# Reading a nanobody's interface with a DUF2922 protein

The target is a DUF2922 domain-containing protein from Curtobacterium: MADPIFEQVFTVARGDEAITSYQMTQAKAEADLARVQAAMVTASLTPDIVLATVEKTTTYGKPIPITA

The starting nanobody, numbered sequentially along its chain, is: QVQLQESGGGLVQAGGSLRLSCAASGRSFKPIFMGWFRQAPGKEREFVAAIIWLDGTTKYVDSVKGRFTISRDNSKNTVYLEMNSLKPEDTAVYYCGAFVEVGLGYGDSIPEFYWGQGTQVTVSS

Predicted complex (target, then binder):
């Protein structure tokens, strides 16, 4: 088992779910938040969105052999 | 990147019904919300209805509440507008609008608005 990789990433969330790409910086996710807010206002939708942090853990499994 | 294709417009008598469709196609995209807007001659484009893709939350302009229903088919990236009890005032070009994220959700994607070409709806008295 490979060592786990821990990352903190940022996204725009509605309720408990992400609706935009995960961004590696808070500033990029804040830009996404502004874009989504402006677009939702254009469509007369209530944004109900927040900036969220997501703690991501990655563990790679065993390699898969390639056969002919 | 994303193409929106409307269909279902036409001529109908007052009190009649029409169903509009808008299919989104392209590489590696995810809708955030989709909706319908309309533009009558000499007027600005106005919001009609929208649906949030994640949870299906809908919003309507007051003038169509109870008469129009927006719905979606997630598997086809398609949004529908069922229009009932149509009035001459509903006559307009109806545009599909979509706010989508292009890419697979990593880093460089930016959500953007896309518009269809429009479909004519004409309601005769």
């Amino acid at each position: 088992m490979a060592d786990p990789i821990f990352e903190q990433v940022f996204t725009v969330a509605r309720g408990d779910e992400a609706i935009t790409s995960y961004q590696m910086t808070q500033a990029k996710a804040e830009a996404d938040l502004a874009r989504v807010q402006a677009a939702m206002v254009t469509a007369s939708l209530t944004p109900d969105i927040v900036l969220a942090t997501v703690e991501k853990t990655t563990t790679y499994g065993k390699p898969i052999p390639i056969t002919a | 990147q994303v193409q929106l294709q409307e269909s279902g417009g036409g001529l109908v008598q007052a009190g009649g019904s029409l169903r509009l469709s808008c299919a989104a196609s392209g590489r590696s995209f995810k809708p955030i919300f989709m909706g319908w807007f309309r533009q009558a001659p000499g007027k600005e484009r106005e919001f009609v209805a929208a649906i949030i893709w994640l949870d299906g939350t809908t919003k309507y302009v007051d003038s169509v509440k109870g008469r129009f229903t927006i719905s979606r088919d997630n598997s086809k990236n398609t949004v529908y507008l069922e229009m009932n009890s149509l009035k001459p005032e509903d006559t307009a070009v109806y545009y599909c609008g979509a706010f989508v994220e292009v890419g697979l959700g990593y880093g460089d994607s930016i959500p953007e608005f896309y518009w269809g070409q429009g479909t004519q709806v004409t309601v005769s008295s």

Every structure and binding effect here comes from computation, and none from experiment.

## CDR3 and the target loop around S21

The starting nanobody is our template, the design to beat. Its G105, in CDR3, only grazes target S21 and Y22. Would G105Q be a step backward? No, the prediction is more like standing still. Glutamine grazes the same residues, apparently finding little to hold, so the template keeps glycine.

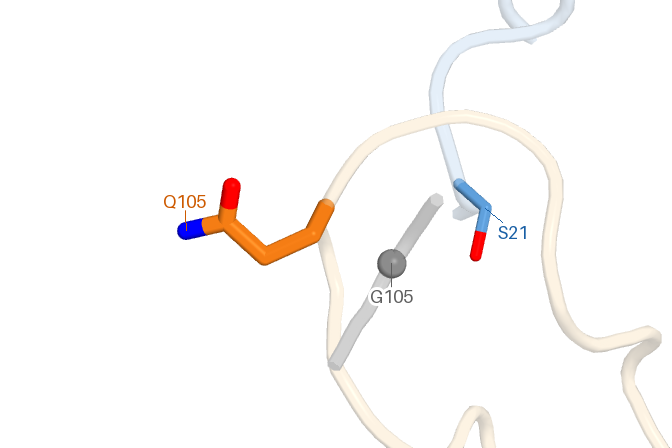
G105Q beside target S21, with the old side chain in gray, the new one in orange and the target in blue. Dashes in these pictures mark polar contacts in a single prediction; a bond that most other predictions lack is treated as absent in the text.

Binder L54, in CDR2, rests against target E17 and I19, while binder E101 lies against target T20 and S21 and hydrogen-bonds to the latter's side chain and backbone. What is the expected outcome of L54Y/E101L? Probably diminished binding. The variant cannot be placed reliably on the target. A leucine side chain cannot make the glutamate's hydrogen bonds, but either mutation could be responsible.

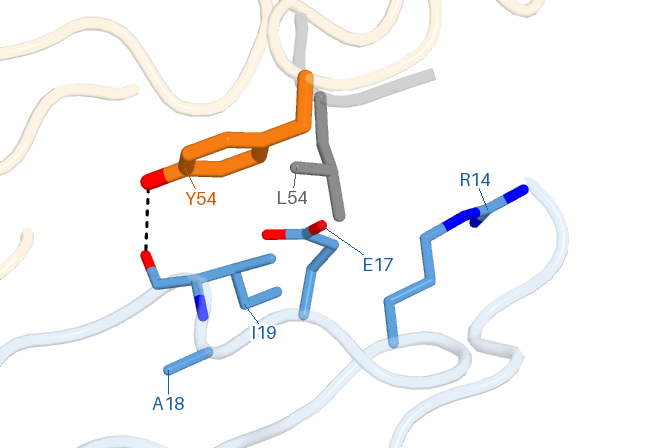
L54Y with target R14, E17, A18 and I19.

## CDR1 and CDR2 near I19, L45 and R14

In CDR1, I32 brushes target I19 and T20, and F33 sits against target A39, M40, A43 and L45. Is I32Y/F33D likely to gain or lose affinity? It is predicted to lose a great deal, and no dependable binding geometry emerges. Putting a charge on that nonpolar patch is probably costly, though the tyrosine may contribute.

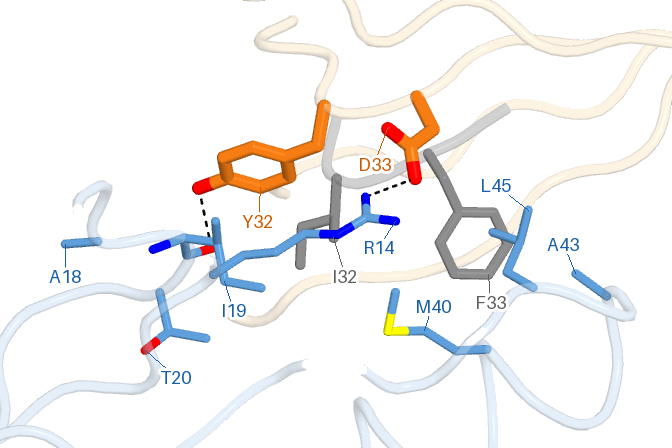
I32Y/F33D among target residues including I19, T20, M40, A43 and L45.

Now change only binder I32, with its light touch on target I19 and T20. Following I32L, how does the binder compare with the template? It is predicted to bind worse. Its position on the target is uncertain, so contacts cannot explain why such a conservative mutation hurts.

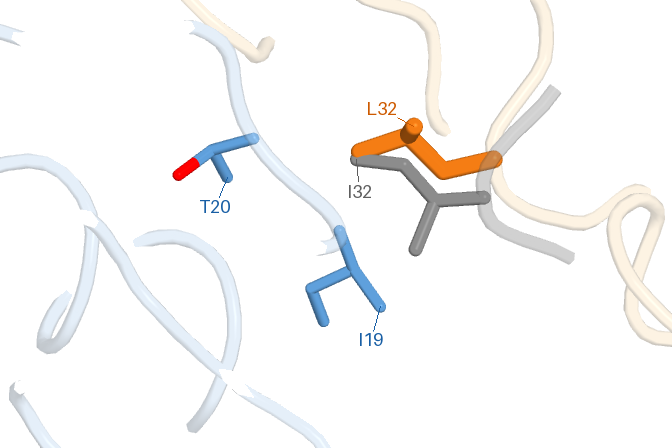
I32L beside target I19 and T20.

Return to binder L54, lying against target E17 and I19. Would L54Q set us back? No, it is a predicted step forward, and it becomes the template. Glutamine keeps that packing, adds target R14, and hydrogen-bonds to E17 and to both the side chain and backbone of R14. Elsewhere, binder Y106 settles against target V9, Y22 and M24. An amide can both donate and accept hydrogen bonds, which plausibly suits this charged loop.

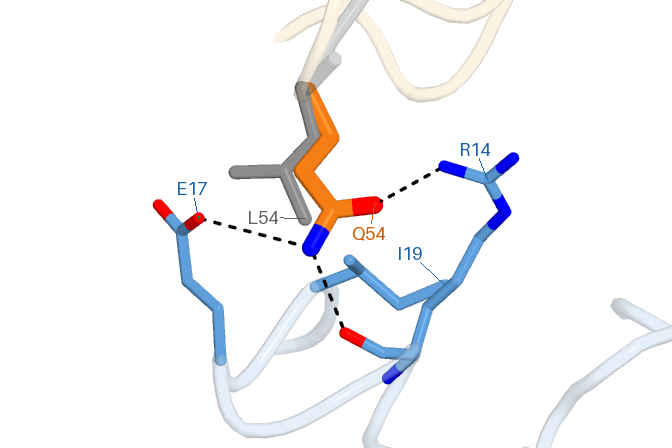
L54Q with target R14, E17 and I19.

Nearby in CDR2, I52 leans on target R14 and L45. What should we expect from I52S? Much weaker binding is predicted, with no trustworthy placement of the binder. Serine is probably too small and polar to replace the isoleucine's packing.

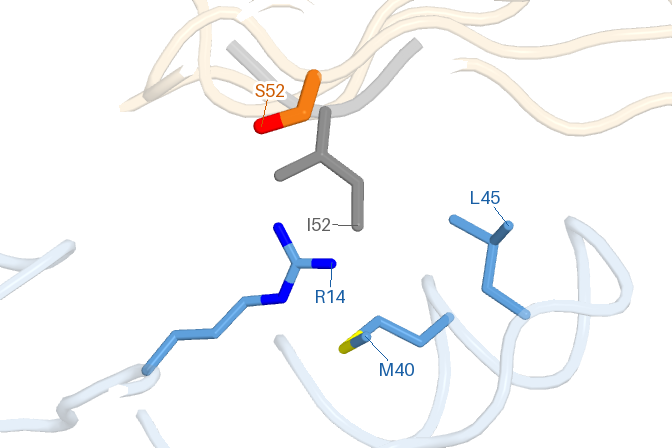
I52S with target R14, M40 and L45.

## The target helix and its neighboring loops

Binder F33 covers target A39, M40, A43 and L45, and F99 in CDR3 covers target R35, V36 and A39. Does F33G/F99T stand to gain or lose affinity? The computed loss is large, and the complex cannot be modelled with confidence. Removing both rings presumably strips much of the packing from the helix, although this step cannot divide the blame.

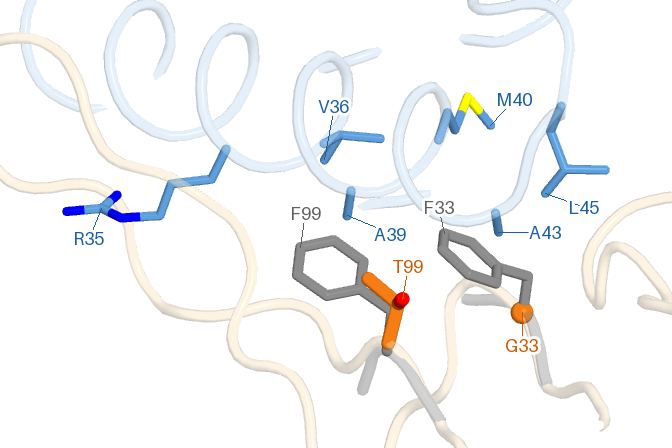
F33G/F99T, laid onto the earlier design's pose, with target R35, V36, A39, M40, A43 and L45.

Binder Q54 hydrogen-bonds to target R14 and E17. After Q54H, how does binding compare with the template's? It is predicted to be worse. Histidine still contacts target R14, E17 and I19, but without hydrogen bonds. Binder T57 also loses its hydrogen bond to target R14, and binder Y106 leaves target V9 and Y22. Polarity alone seems insufficient, perhaps because a rigid ring cannot place its polar atoms as glutamine does.

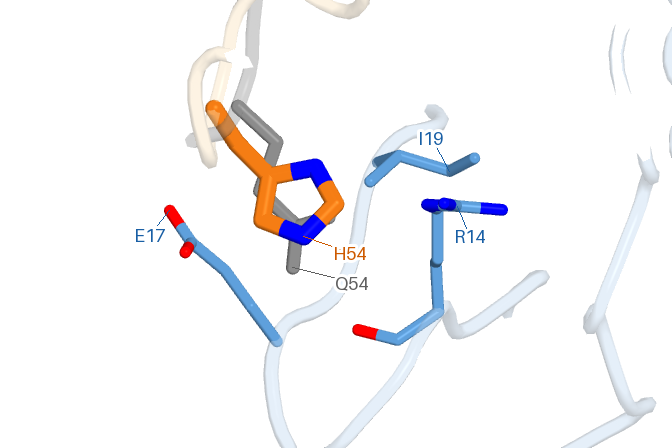
Q54H with target R14, E17 and I19.

Binder I32 skims target I19, T20 and V36, while binder F99 presses on target R35, V36 and A39. Would I32E/F99L be a step backward? Yes, modelled binding worsens. Glutamate hardly engages the target, and leucine keeps V36 and A39 but misses R35. Binder P111 picks up target V36, yet binder Q54 stops packing against target E17 and binder T57 loses its bond to target R14. The shorter reach at position 99 may matter, but neither mutation is isolated.

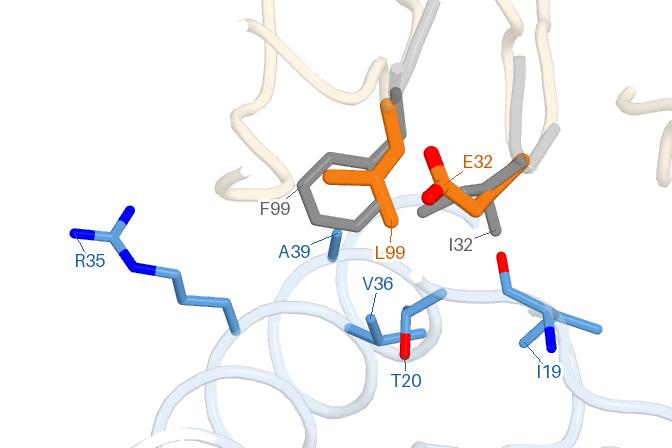
I32E/F99L with target I19, T20, R35, V36 and A39.

Late in CDR3, F113 lies against target A39 and T42. What outcome is expected for F113I? Probably diminished binding. Isoleucine makes no lasting contact, and binder Y106 loses target M24. The smaller, branched side chain seems unable to reach the helix.

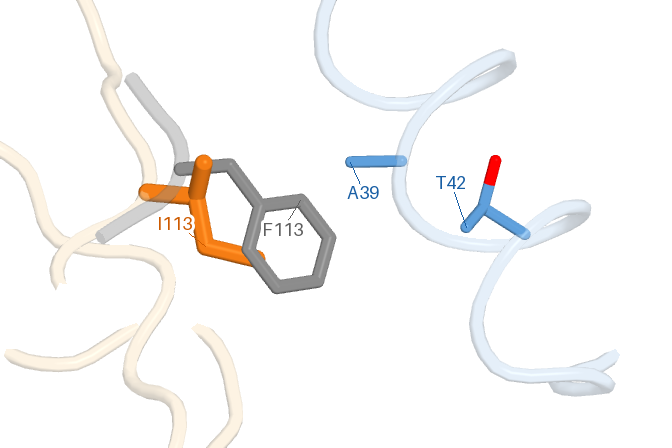
F113I with target A39 and T42.

G107 in CDR3 uses its backbone to hydrogen-bond with target Q23 and the backbone of target Y22. Is G107R likely to gain or lose affinity? Likely neither: predicted affinity holds, and the template stays. Arginine trades those bonds for packing against target M24, while binder Y106 lets go of target V9, Y22 and M24. Either the changes offset each other or these contacts count for little.

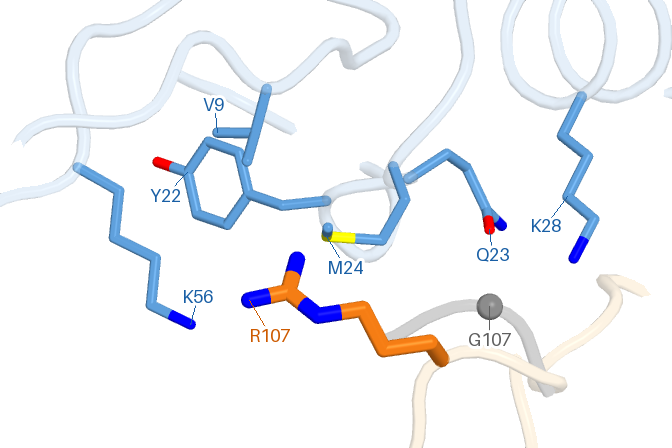
G107R among target residues including V9, Y22, Q23 and M24.

Consider binder Q54 again, hydrogen-bonded to target R14 and E17. Following Q54Y, how does the binder measure up to the template? It is predicted to bind far worse. Tyrosine lies against target R14, E17 and I19, but the glutamine's hydrogen bonds vanish, as does the bond from binder T57 to R14. A new bond from the binder's G105 backbone to target S21 does not compensate. As with histidine, a ring seems a poor substitute for the flexible amide.

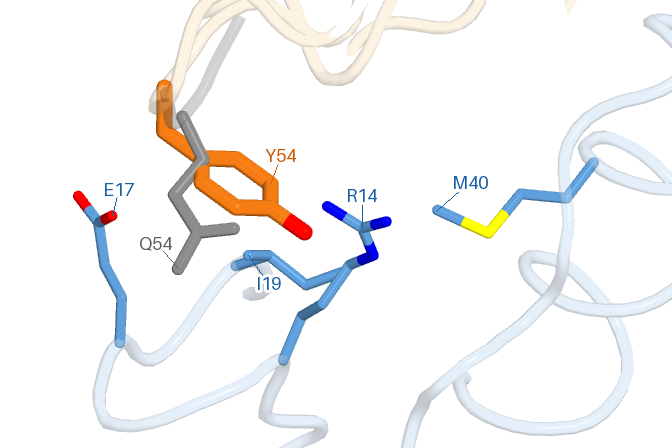
Q54Y with target R14, E17, I19 and M40.

## CDR3 along the helix from K28 to T42

Binder P111 sits against target D32 and R35. Would P111V be a step backward? No, the prediction is a step forward, and valine joins Q54 in the template. Valine keeps only the contact with R35, and binder Y106 loses target V9 and Y22. However, binder E101 is no longer close to target D32. Relief of that like-charge repulsion may help, as may a backbone freed from proline's ring, but the contacts do not settle it.

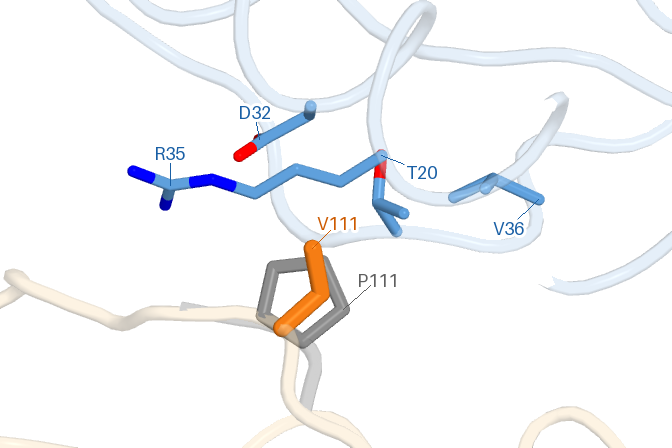
P111V with target T20, D32, R35 and V36.

In this template, binder S109 only brushes target S21 and Q23, and binder F113 rests on target A39. What is the expected outcome of S109T/F113W? Probably improved binding, so both mutations enter the template. Threonine hydrogen-bonds to target Q23 and, through its backbone, to target K28, while tryptophan spans target A39 and T42. Binder I32 now meets target V36, although binder E101 is back near target D32. The new bonds, the broader ring or both could explain the gain.

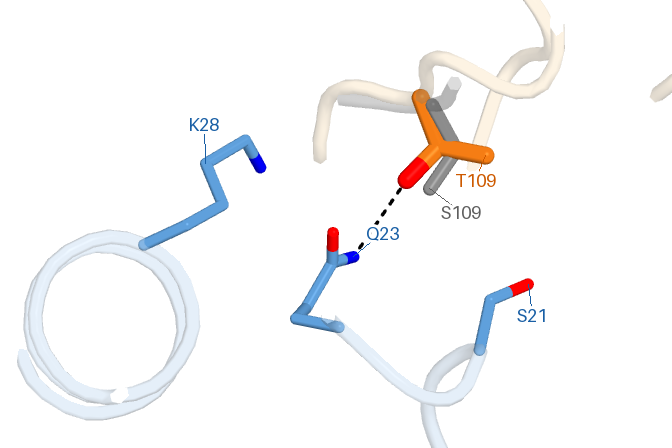
S109T with target S21, Q23 and K28.

Binder F99 still lies across target R35, V36 and A39. Will F99S raise or lower affinity? It is predicted to lower it. Serine scarcely reaches A39. Binder I110 and V111 pick up target R35 and V36 respectively, and binder K59 shifts from target S44 to L45, but these adjustments apparently cannot replace the ring.

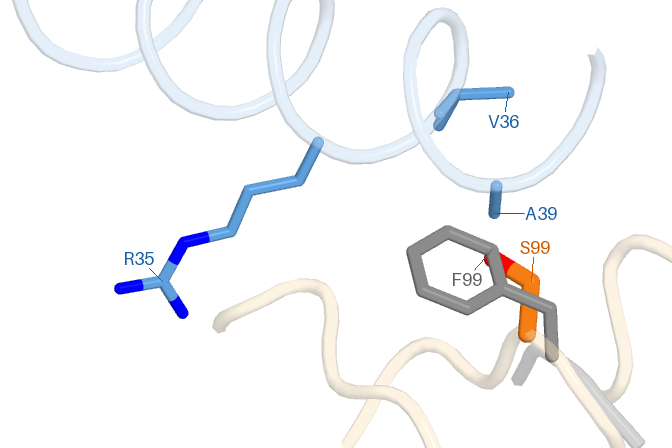
F99S with target R35, V36 and A39.

Binder I110 makes only glancing contact with target K28. After I110F, how does the binder compare with the template? It is predicted to bind comparably, so isoleucine stays. Phenylalanine is just as loosely engaged with K28, which suggests a peripheral position. A salt bridge appears between binder E112 and target R35 without evident benefit.

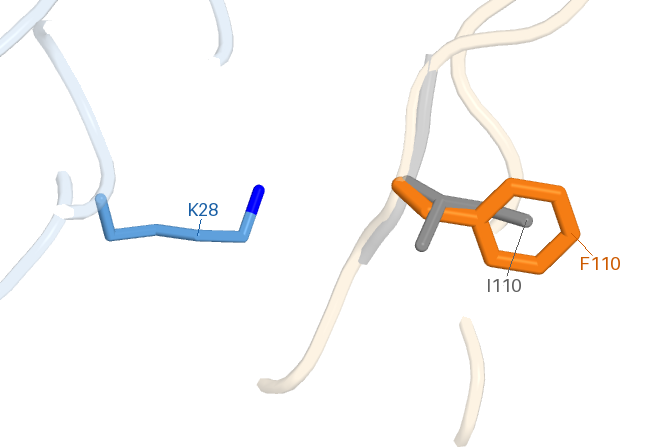
I110F beside target K28.

## The nonpolar patch around M40 and L45

Binder I52 fits against target R14 and L45. Would I52Y be a setback? Yes, predicted binding worsens sharply. Tyrosine keeps both partners and adds target M40, while binder K59 and I110 gain target L45 and R35 respectively. Yet binder I32 loses target V36, and binder T57 loses its bond to target R14. Since serine also fares badly, the site probably needs a nonpolar side chain of moderate size, with extra bulk disturbing its neighbors.

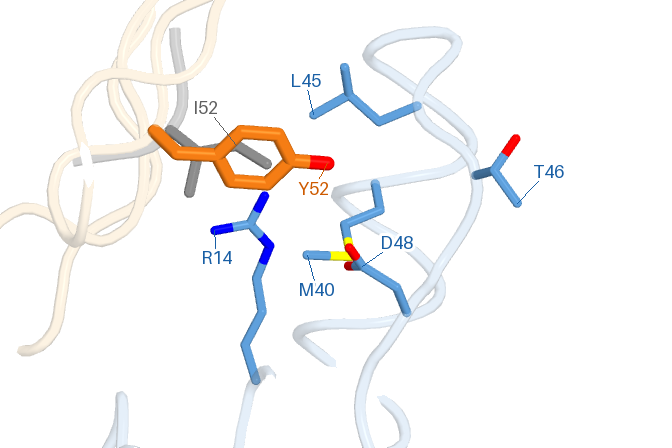
I52Y with target R14, M40, L45, T46 and D48.

Binder F33 contacts target A39, M40, A43 and L45, and binder W113 contacts target A39 and T42. What do we expect from F33I/W113F? Greatly diminished binding is predicted. Isoleucine misses A43, and phenylalanine at 113 has no stable contact. Binder F37 and A50 also lose target A43 and L45 respectively. Shrinking both side chains may loosen the whole patch, though their separate effects are unknown.

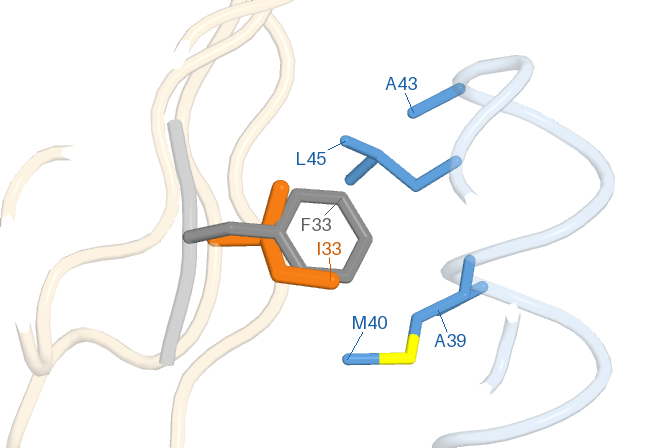
F33I with target A39, M40, A43 and L45.

## The whole interface

The best design carries L54Q/S109T/P111V/F113W. Its interface is modelled with confidence, and it is predicted to bind far better than the starting nanobody.

Its sequence is: QVQLQESGGGLVQAGGSLRLSCAASGRSFKPIFMGWFRQAPGKEREFVAAIIWQDGTTKYVDSVKGRFTISRDNSKNTVYLEMNSLKPEDTAVYYCGAFVEVGLGYGDTIVEWYWGQGTQVTVSS

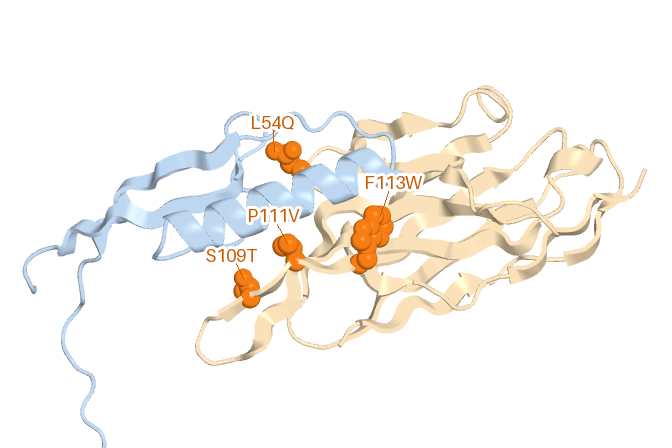
The final complex, with the target in pale blue, the binder in pale orange and the side chains changed from the start as orange spheres.

So what does this target want? The predictions favor aromatic side chains along its helix and the adjoining nonpolar patch: binder F33 over target A39, M40, A43 and L45, binder F99 over target R35, V36 and A39, and a large ring at binder position 113 over target A39 and T42. Beside them, they favor a medium-sized nonpolar residue, isoleucine, at binder position 52.

At the target's R14 and E17 loop, they favor a flexible hydrogen-bonding amide, binder Q54, alongside a salt bridge from binder D55 and a hydrogen bond from binder T57, both to R14. In CDR3, valine is preferred to proline at 111, and T109 and W113 are supported as a pair. Binder positions 105, 107 and 110 tolerate the mutations tried without benefiting.

The predictions argue against shrinking the binder's aromatic anchors, putting a ring at 54, making 52 much smaller or larger, or assuming that the lightly engaged I32 is free to change. Added contacts alone do not ensure better predicted binding, which seems to depend on each side chain matching its site in size and chemistry.